Mutating a minibinder against a bacterial HxlR-type protein

The target, a bacterial HTH hxlR-type domain-containing protein: MTKKLDYEYCKAAPMLEWMGNKWALVVLLKVSENEPVRFNELYRTIPAISEKVLSQVLRQLYTDGILDRQLYPDVPPRVEYSVSDFGKTLLPHVKALINWGRENFDQIMSNRQKNQN

The starting binder, 68 residues long: PLFEDEEELSDYLRDFRALFDAFPDDEADREIFRSAFRRLAELSEDGNPDAKIFLRYFRGFFDAYFNQ

Structure prediction before any mutation:
């Protein structure tokens, strides 16, 4: 049992921590679409992200075991990212959530506009 | 030559700059990096301009991480 949290919501805390970055799910999906992928290649697929934020998100996803990072003995060494076997169990849920958001965009915006008065 | 052009060099510098925030603690990965860095040093001593540029950017980080 983790020493940090004792209620049901608390065991989701590691996931919620990295999901707090608005880019986390986008980065995960982009890795899944381009794997194995180098940092600079991934950076180019997400035009609005900064290098610093991409680095932070990749580190978080790697640290939590969602991504694998492979170092190859080239000169200079090549580093590639891919979705881990554990991370692959997460992908369907992320895709479903993103799809819901896209499919319901108009309803969300309509509700928002209606409730502004 | 290690790189085809300045863009490829810049890509590698970007890749490695990102790595330092999450440098591996795995000894196997550290040995791969150490071996590659030693080879780059040899190329730099032999006059490879790409190796000299790459090492100029990263020697301080390598020395700090490997303490050797």

The site on the target has a polar, helical part, including N40, R44, E51, S55 and R59, with R38 in an adjoining loop. It also has a more hydrophobic part, where strands carrying R69, L71 and V79 flank the P73–P77 loop. The binder's first helix spans both parts, while its second lies against L71 and that loop. All structures and effects on binding here are a model's reasonable guesses, not measurements.

Each round mutates the current lead, initially the starting binder. Residues belong to the binder unless labelled as the target's.

Round 1. L19M+D29I alters L19, which packs on target R69 and V79, and D29, which lies against target L71. The pair is predicted to enhance affinity and becomes the current lead. M19 keeps only V79, I29 covers both R69 and L71, and F23 gains target R59 and Y62, although F3 and Y12 each lose a contact. Isoleucine plausibly suits a leucine neighbor better than a carboxylate does, but neither mutation is tested alone.

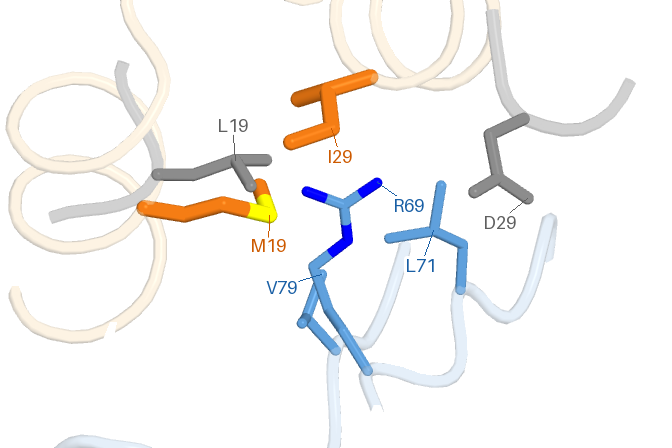
L19M+D29I beside target R69, L71 and V79, with old side chains gray, new ones orange and target residues blue. These views use one predicted model apiece and draw its polar contacts as dashes; the discussion ignores those that don't recur across predictions.

Round 2. A18G+M19R+F33L changes A18, which touches target F39 and S55, M19, on target V79, and F33, on target P77. Judged against the current lead, the modelled hold is far looser. No reliable binding arrangement emerges. Arginine may fit poorly on a hydrophobic spot near target arginines, though the other mutations could contribute.

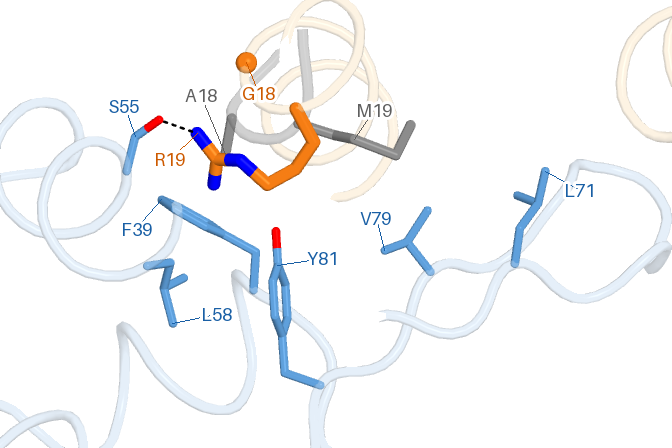
M19R and A18G with target F39, S55, L71 and V79.

Round 3. F16V+F23Q replaces F16, on target P77, and F23, which rests against target R59, Y62 and R69. The variant looks like a much worse binder in the prediction. Its placement is uncertain, perhaps because two broad rings give way to a small side chain and a polar one.

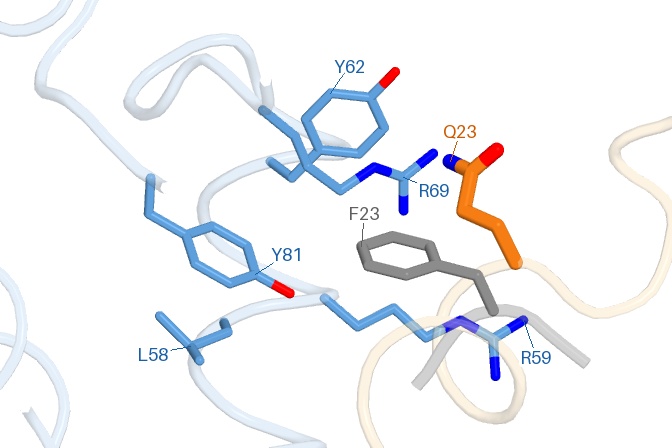
F23Q with target R59, Y62 and R69.

Round 4. In D15E+A22G, the original D15 forms a salt bridge with target R38 and hydrogen bonds to the backbone of target F39 and N40. A22 contacts target S55 and R59. The computed effect is reduced affinity. G22 hydrogen bonds to both of its partners, while E15 keeps the salt bridge but loses the backbone bonds, suggesting that aspartate's shorter reach matters. The bridge from E7 to target R44 also goes.

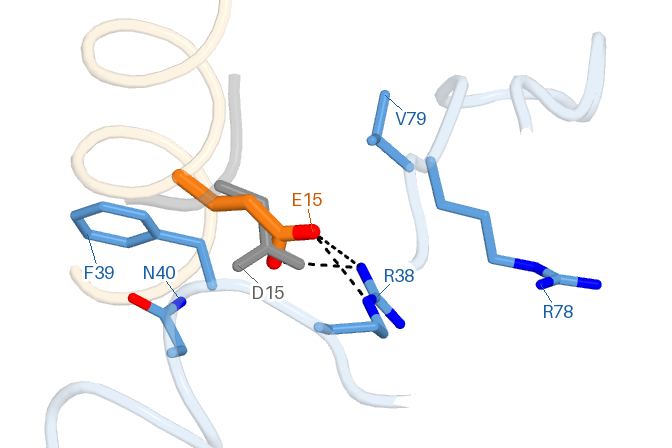
D15E with target R38, F39 and N40.

Round 5. R14G+D15Q+L43Q again changes D15, along with L43, which grazes target V75, and R14, which lies along target F39, N40 and Y43 and pairs with target E51. The predicted grip is looser. G14 only brushes N40, Q15 packs without aspartate's salt bridge or backbone bonds, and Q43 still grazes V75. The lost polar network is the likely cost.

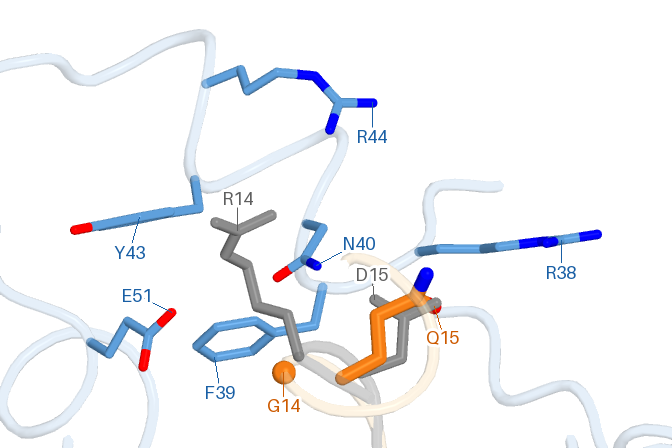
D15Q and R14G with target R38, F39, N40, Y43 and E51.

Round 6. R17Y+A22Y puts tyrosines in place of R17, marginally touching target E51, and A22, set against target S55 with a backbone bond to target R59. The model suggests a far worse binder. It finds no convincing complex, possibly because a large ring cannot fit where alanine meets the target helix.

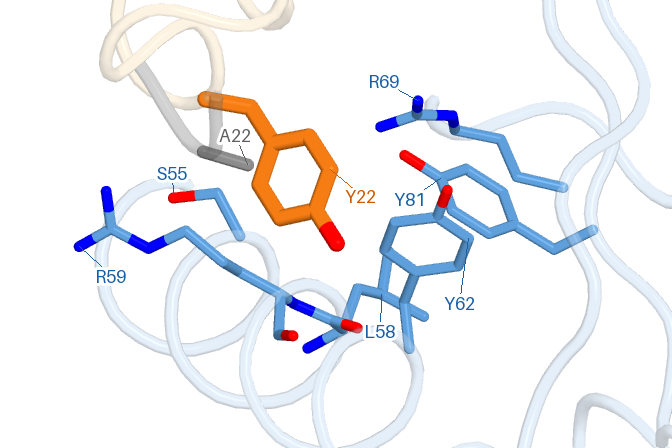
A22Y with target S55, R59 and Y62.

Round 7. D11E+D26E lengthens two acids: D11, which hydrogen bonds to target N40 and pairs with target R44, and D26, which pairs with target R69. Affinity is predicted to fall sharply. The binder has no dependable position on the target. Since charge is conserved, geometry probably matters at one or both positions.

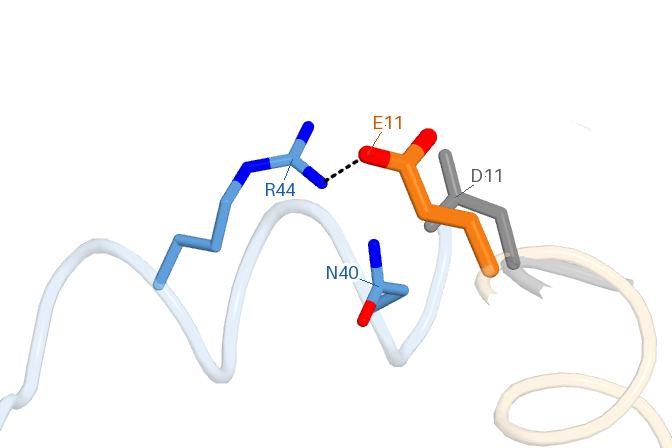
D11E with target N40 and R44.

Round 8. E7S+F33V affects E7, salt-bridged to target R44, and F33, on target P77. The expected hold is neither firmer nor looser, and the current lead stays. Neither new residue makes a lasting target contact, and A18 and A22 lose backbone bonds. These interactions appear dispensable here.

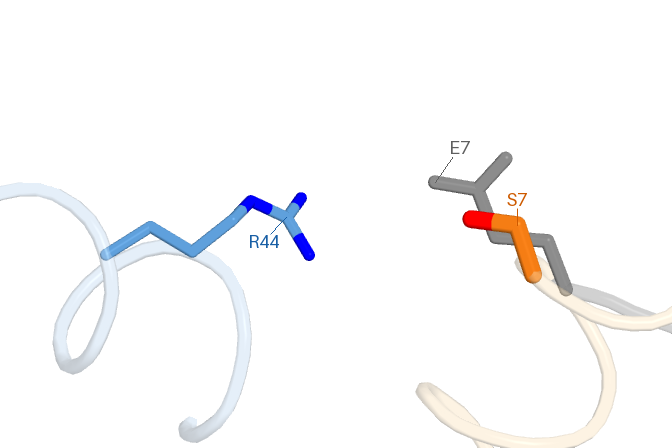
E7S with target R44.

Round 9. A18G+F62K changes A18, which packs on target F39 and bonds through its backbone to target S55, and F62, in the third helix with no stable target contact. The variant is predicted to be a better binder and becomes the current lead. G18 keeps the S55 bond but loses F39, K62 makes no stable contact, and A22 loses its bond to target R59. The contacts do not explain the gain.

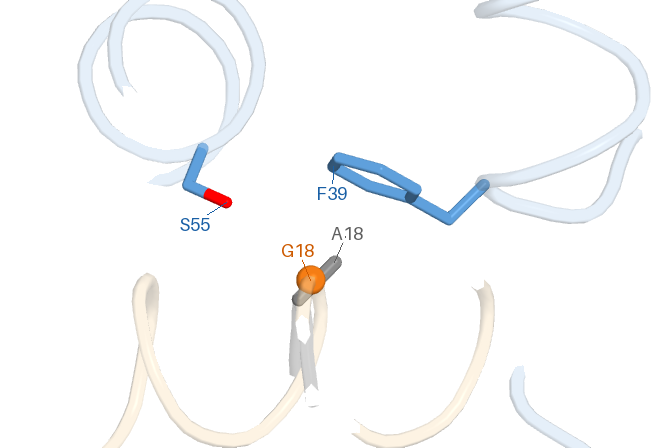
A18G with target F39 and S55.

Round 10. A22G+I32V trims A22, on target S55, and I32, on target L71, P73 and P77. The mutations are computed to reduce affinity. G22 only skims target S55 and R59, and V32 no longer reaches P77. Each removes a carbon, which probably loosens the packing.

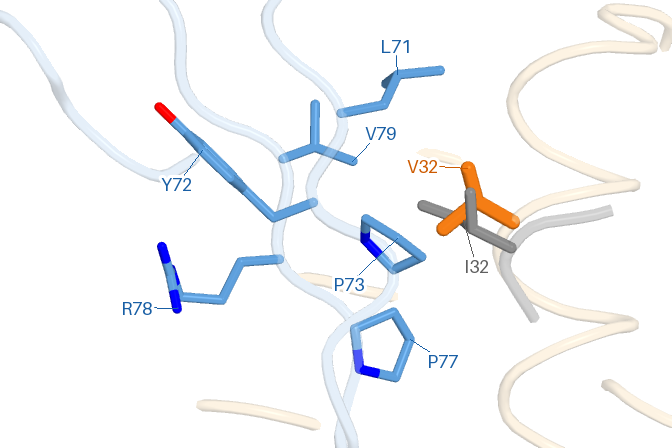
I32V with target L71, P73 and P77.

Round 11. Y12F+F33Q alters Y12, on target P76, and F33, on target P77. The modelled hold is much weaker than the current lead's. F12 keeps its contact, Q33 has none, and M19 picks up P77. Valine also lost this contact in round 8 without evident penalty, so glutamine's polarity, perhaps disturbing the binder's core, or the missing tyrosine hydroxyl is a likelier cause.

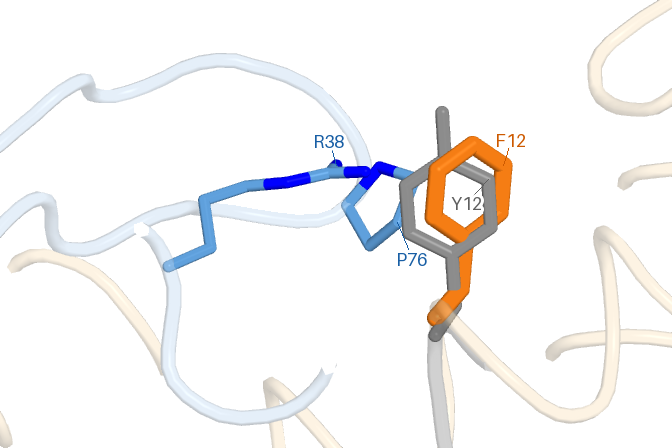
Y12F with target R38 and P76.

Round 12. F16M+A36S+F58M changes F16 and A36, both on target P77, and F58, which has no persistent target contact. This looks like a better binder in the model and becomes the current lead. All three new residues pack on P77, which F33 leaves, and S36 hydrogen bonds to the backbone of target D74. M19 gains target R78, and I32 gains target Y72. Flexible methionines and a small hydroxyl may fit the loop more closely, though their shares cannot be separated.

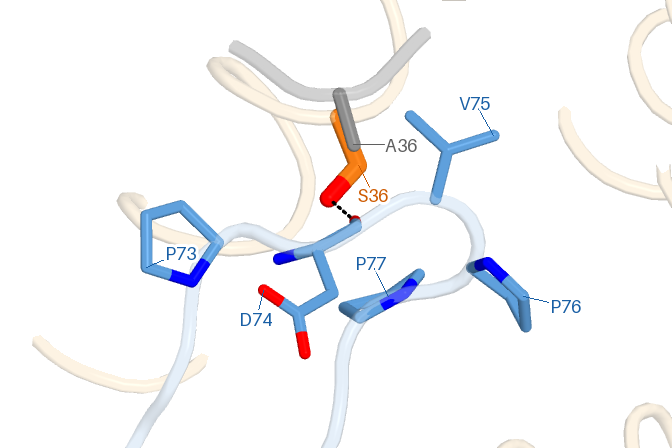
A36S with target D74, P76 and P77.

Round 13. D21Y+A22G replaces D21, lightly touching target S55, and A22, packed on it. A large loss of affinity is predicted. Y21 adds no packing, while G22 bonds through its backbone to target R59. F23, I32 and M58 lose target R69, Y72 and P77 respectively, which suggests that the binder sits differently.

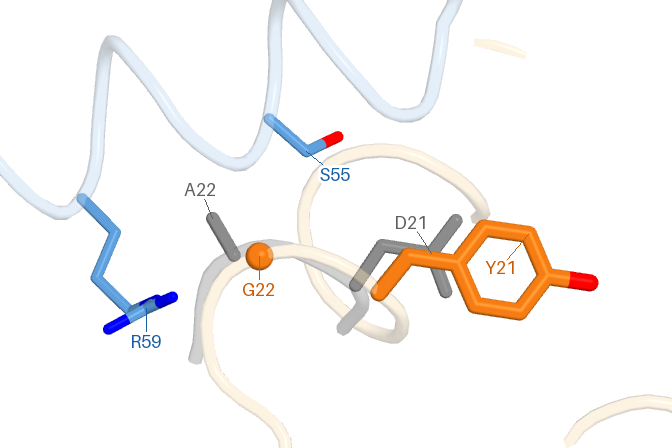
A22G and D21Y with target S55 and R59.

Round 14. D21Y+R39I changes D21, at the edge of target S55, and R39, on target V75. The computed grip is far looser. Y21 now packs on target E51 and K52, and I39 keeps V75, but M19 loses target R78 and M58 loses target P77. The tyrosine's new contacts may come at the expense of the fit elsewhere.

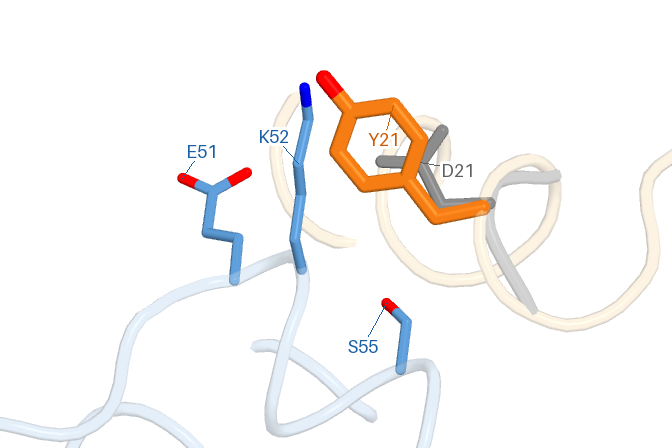
D21Y with target E51, K52 and S55.

Round 15. P24I+S35A+F54Q alters P24 and S35, which brush target R59 and P73 respectively, and F54, which packs on target P76. The prediction is a much worse binder. I24 and A35 make no lasting contact, and Q54 only skims target V75 and P76. Losing the ring against proline could be responsible, as could losing P24's stiffening of the binder's loop.

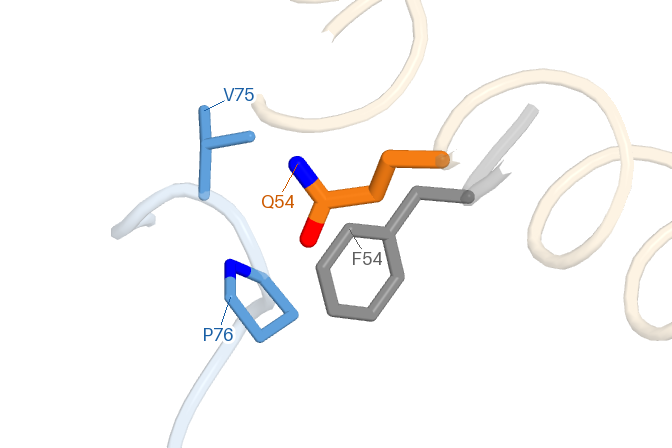
F54Q with target V75 and P76.

Round 16. S10R+D21Y+A22G changes S10, which has no regular target contact, and D21 and A22, both beside target S55. Predicted affinity drops steeply. R10 finds no partner, and Y21 and G22 make only glancing contacts. F33 regains target P77, but M58 loses it and F23 loses target R69. All three D21Y variants break the M58 contact, which implicates the tyrosine without isolating it.

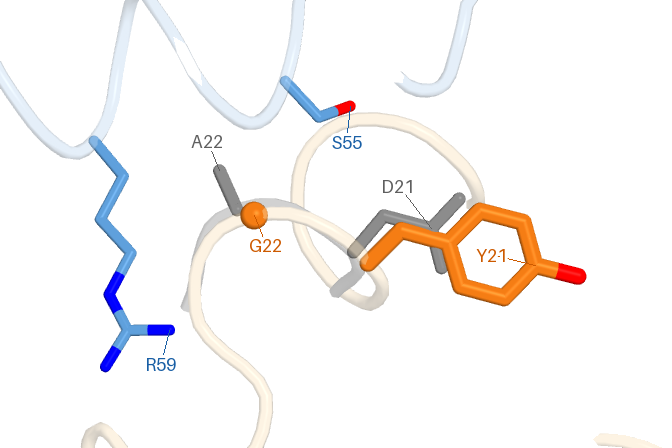
A22G and D21Y beside target S55 and R59.

The best design is the round 12 variant, which carries F16M+A18G+L19M+D29I+A36S+F58M+F62K. It is predicted to bind far better than the starting binder, with a confidently modelled interface.

Its sequence: PLFEDEEELSDYLRDMRGMFDAFPDDEAIREIFRSSFRRLAELSEDGNPDAKIFLRYMRGFKDAYFNQ

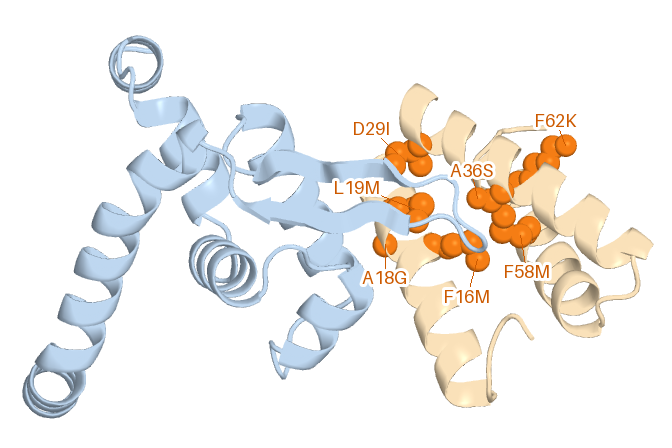
The final complex, with the target pale blue, the binder pale orange and side chains that differ from the start as orange spheres.

On this target's polar side, the predictions favor short acids at binder positions 11 and 15, facing target R44, N40 and R38, and arginine at 14, reaching target E51. D26 supplies another short acid for target R69. Small residues suit the approach to target S55, with glycine accepted at 18 and alanine preferred at 22.

On the hydrophobic side, they favor methionine at 19 on target V79, isoleucines at 29 and 32 on target L71, and phenylalanine at 23 against target R59, Y62 and R69. Target P76 is covered by Y12 and F54, and target P77 by M16, M58 and S36, whose hydroxyl can also reach the loop's backbone.

Changes to avoid include longer acids at 11, 15 or 26, tyrosine at 21 or 22, glycine at 14 or 22, arginine at 19, and glutamine at 23, 33 or 54. Each was tried only in combination, so these cautions remain inferences from the predictions.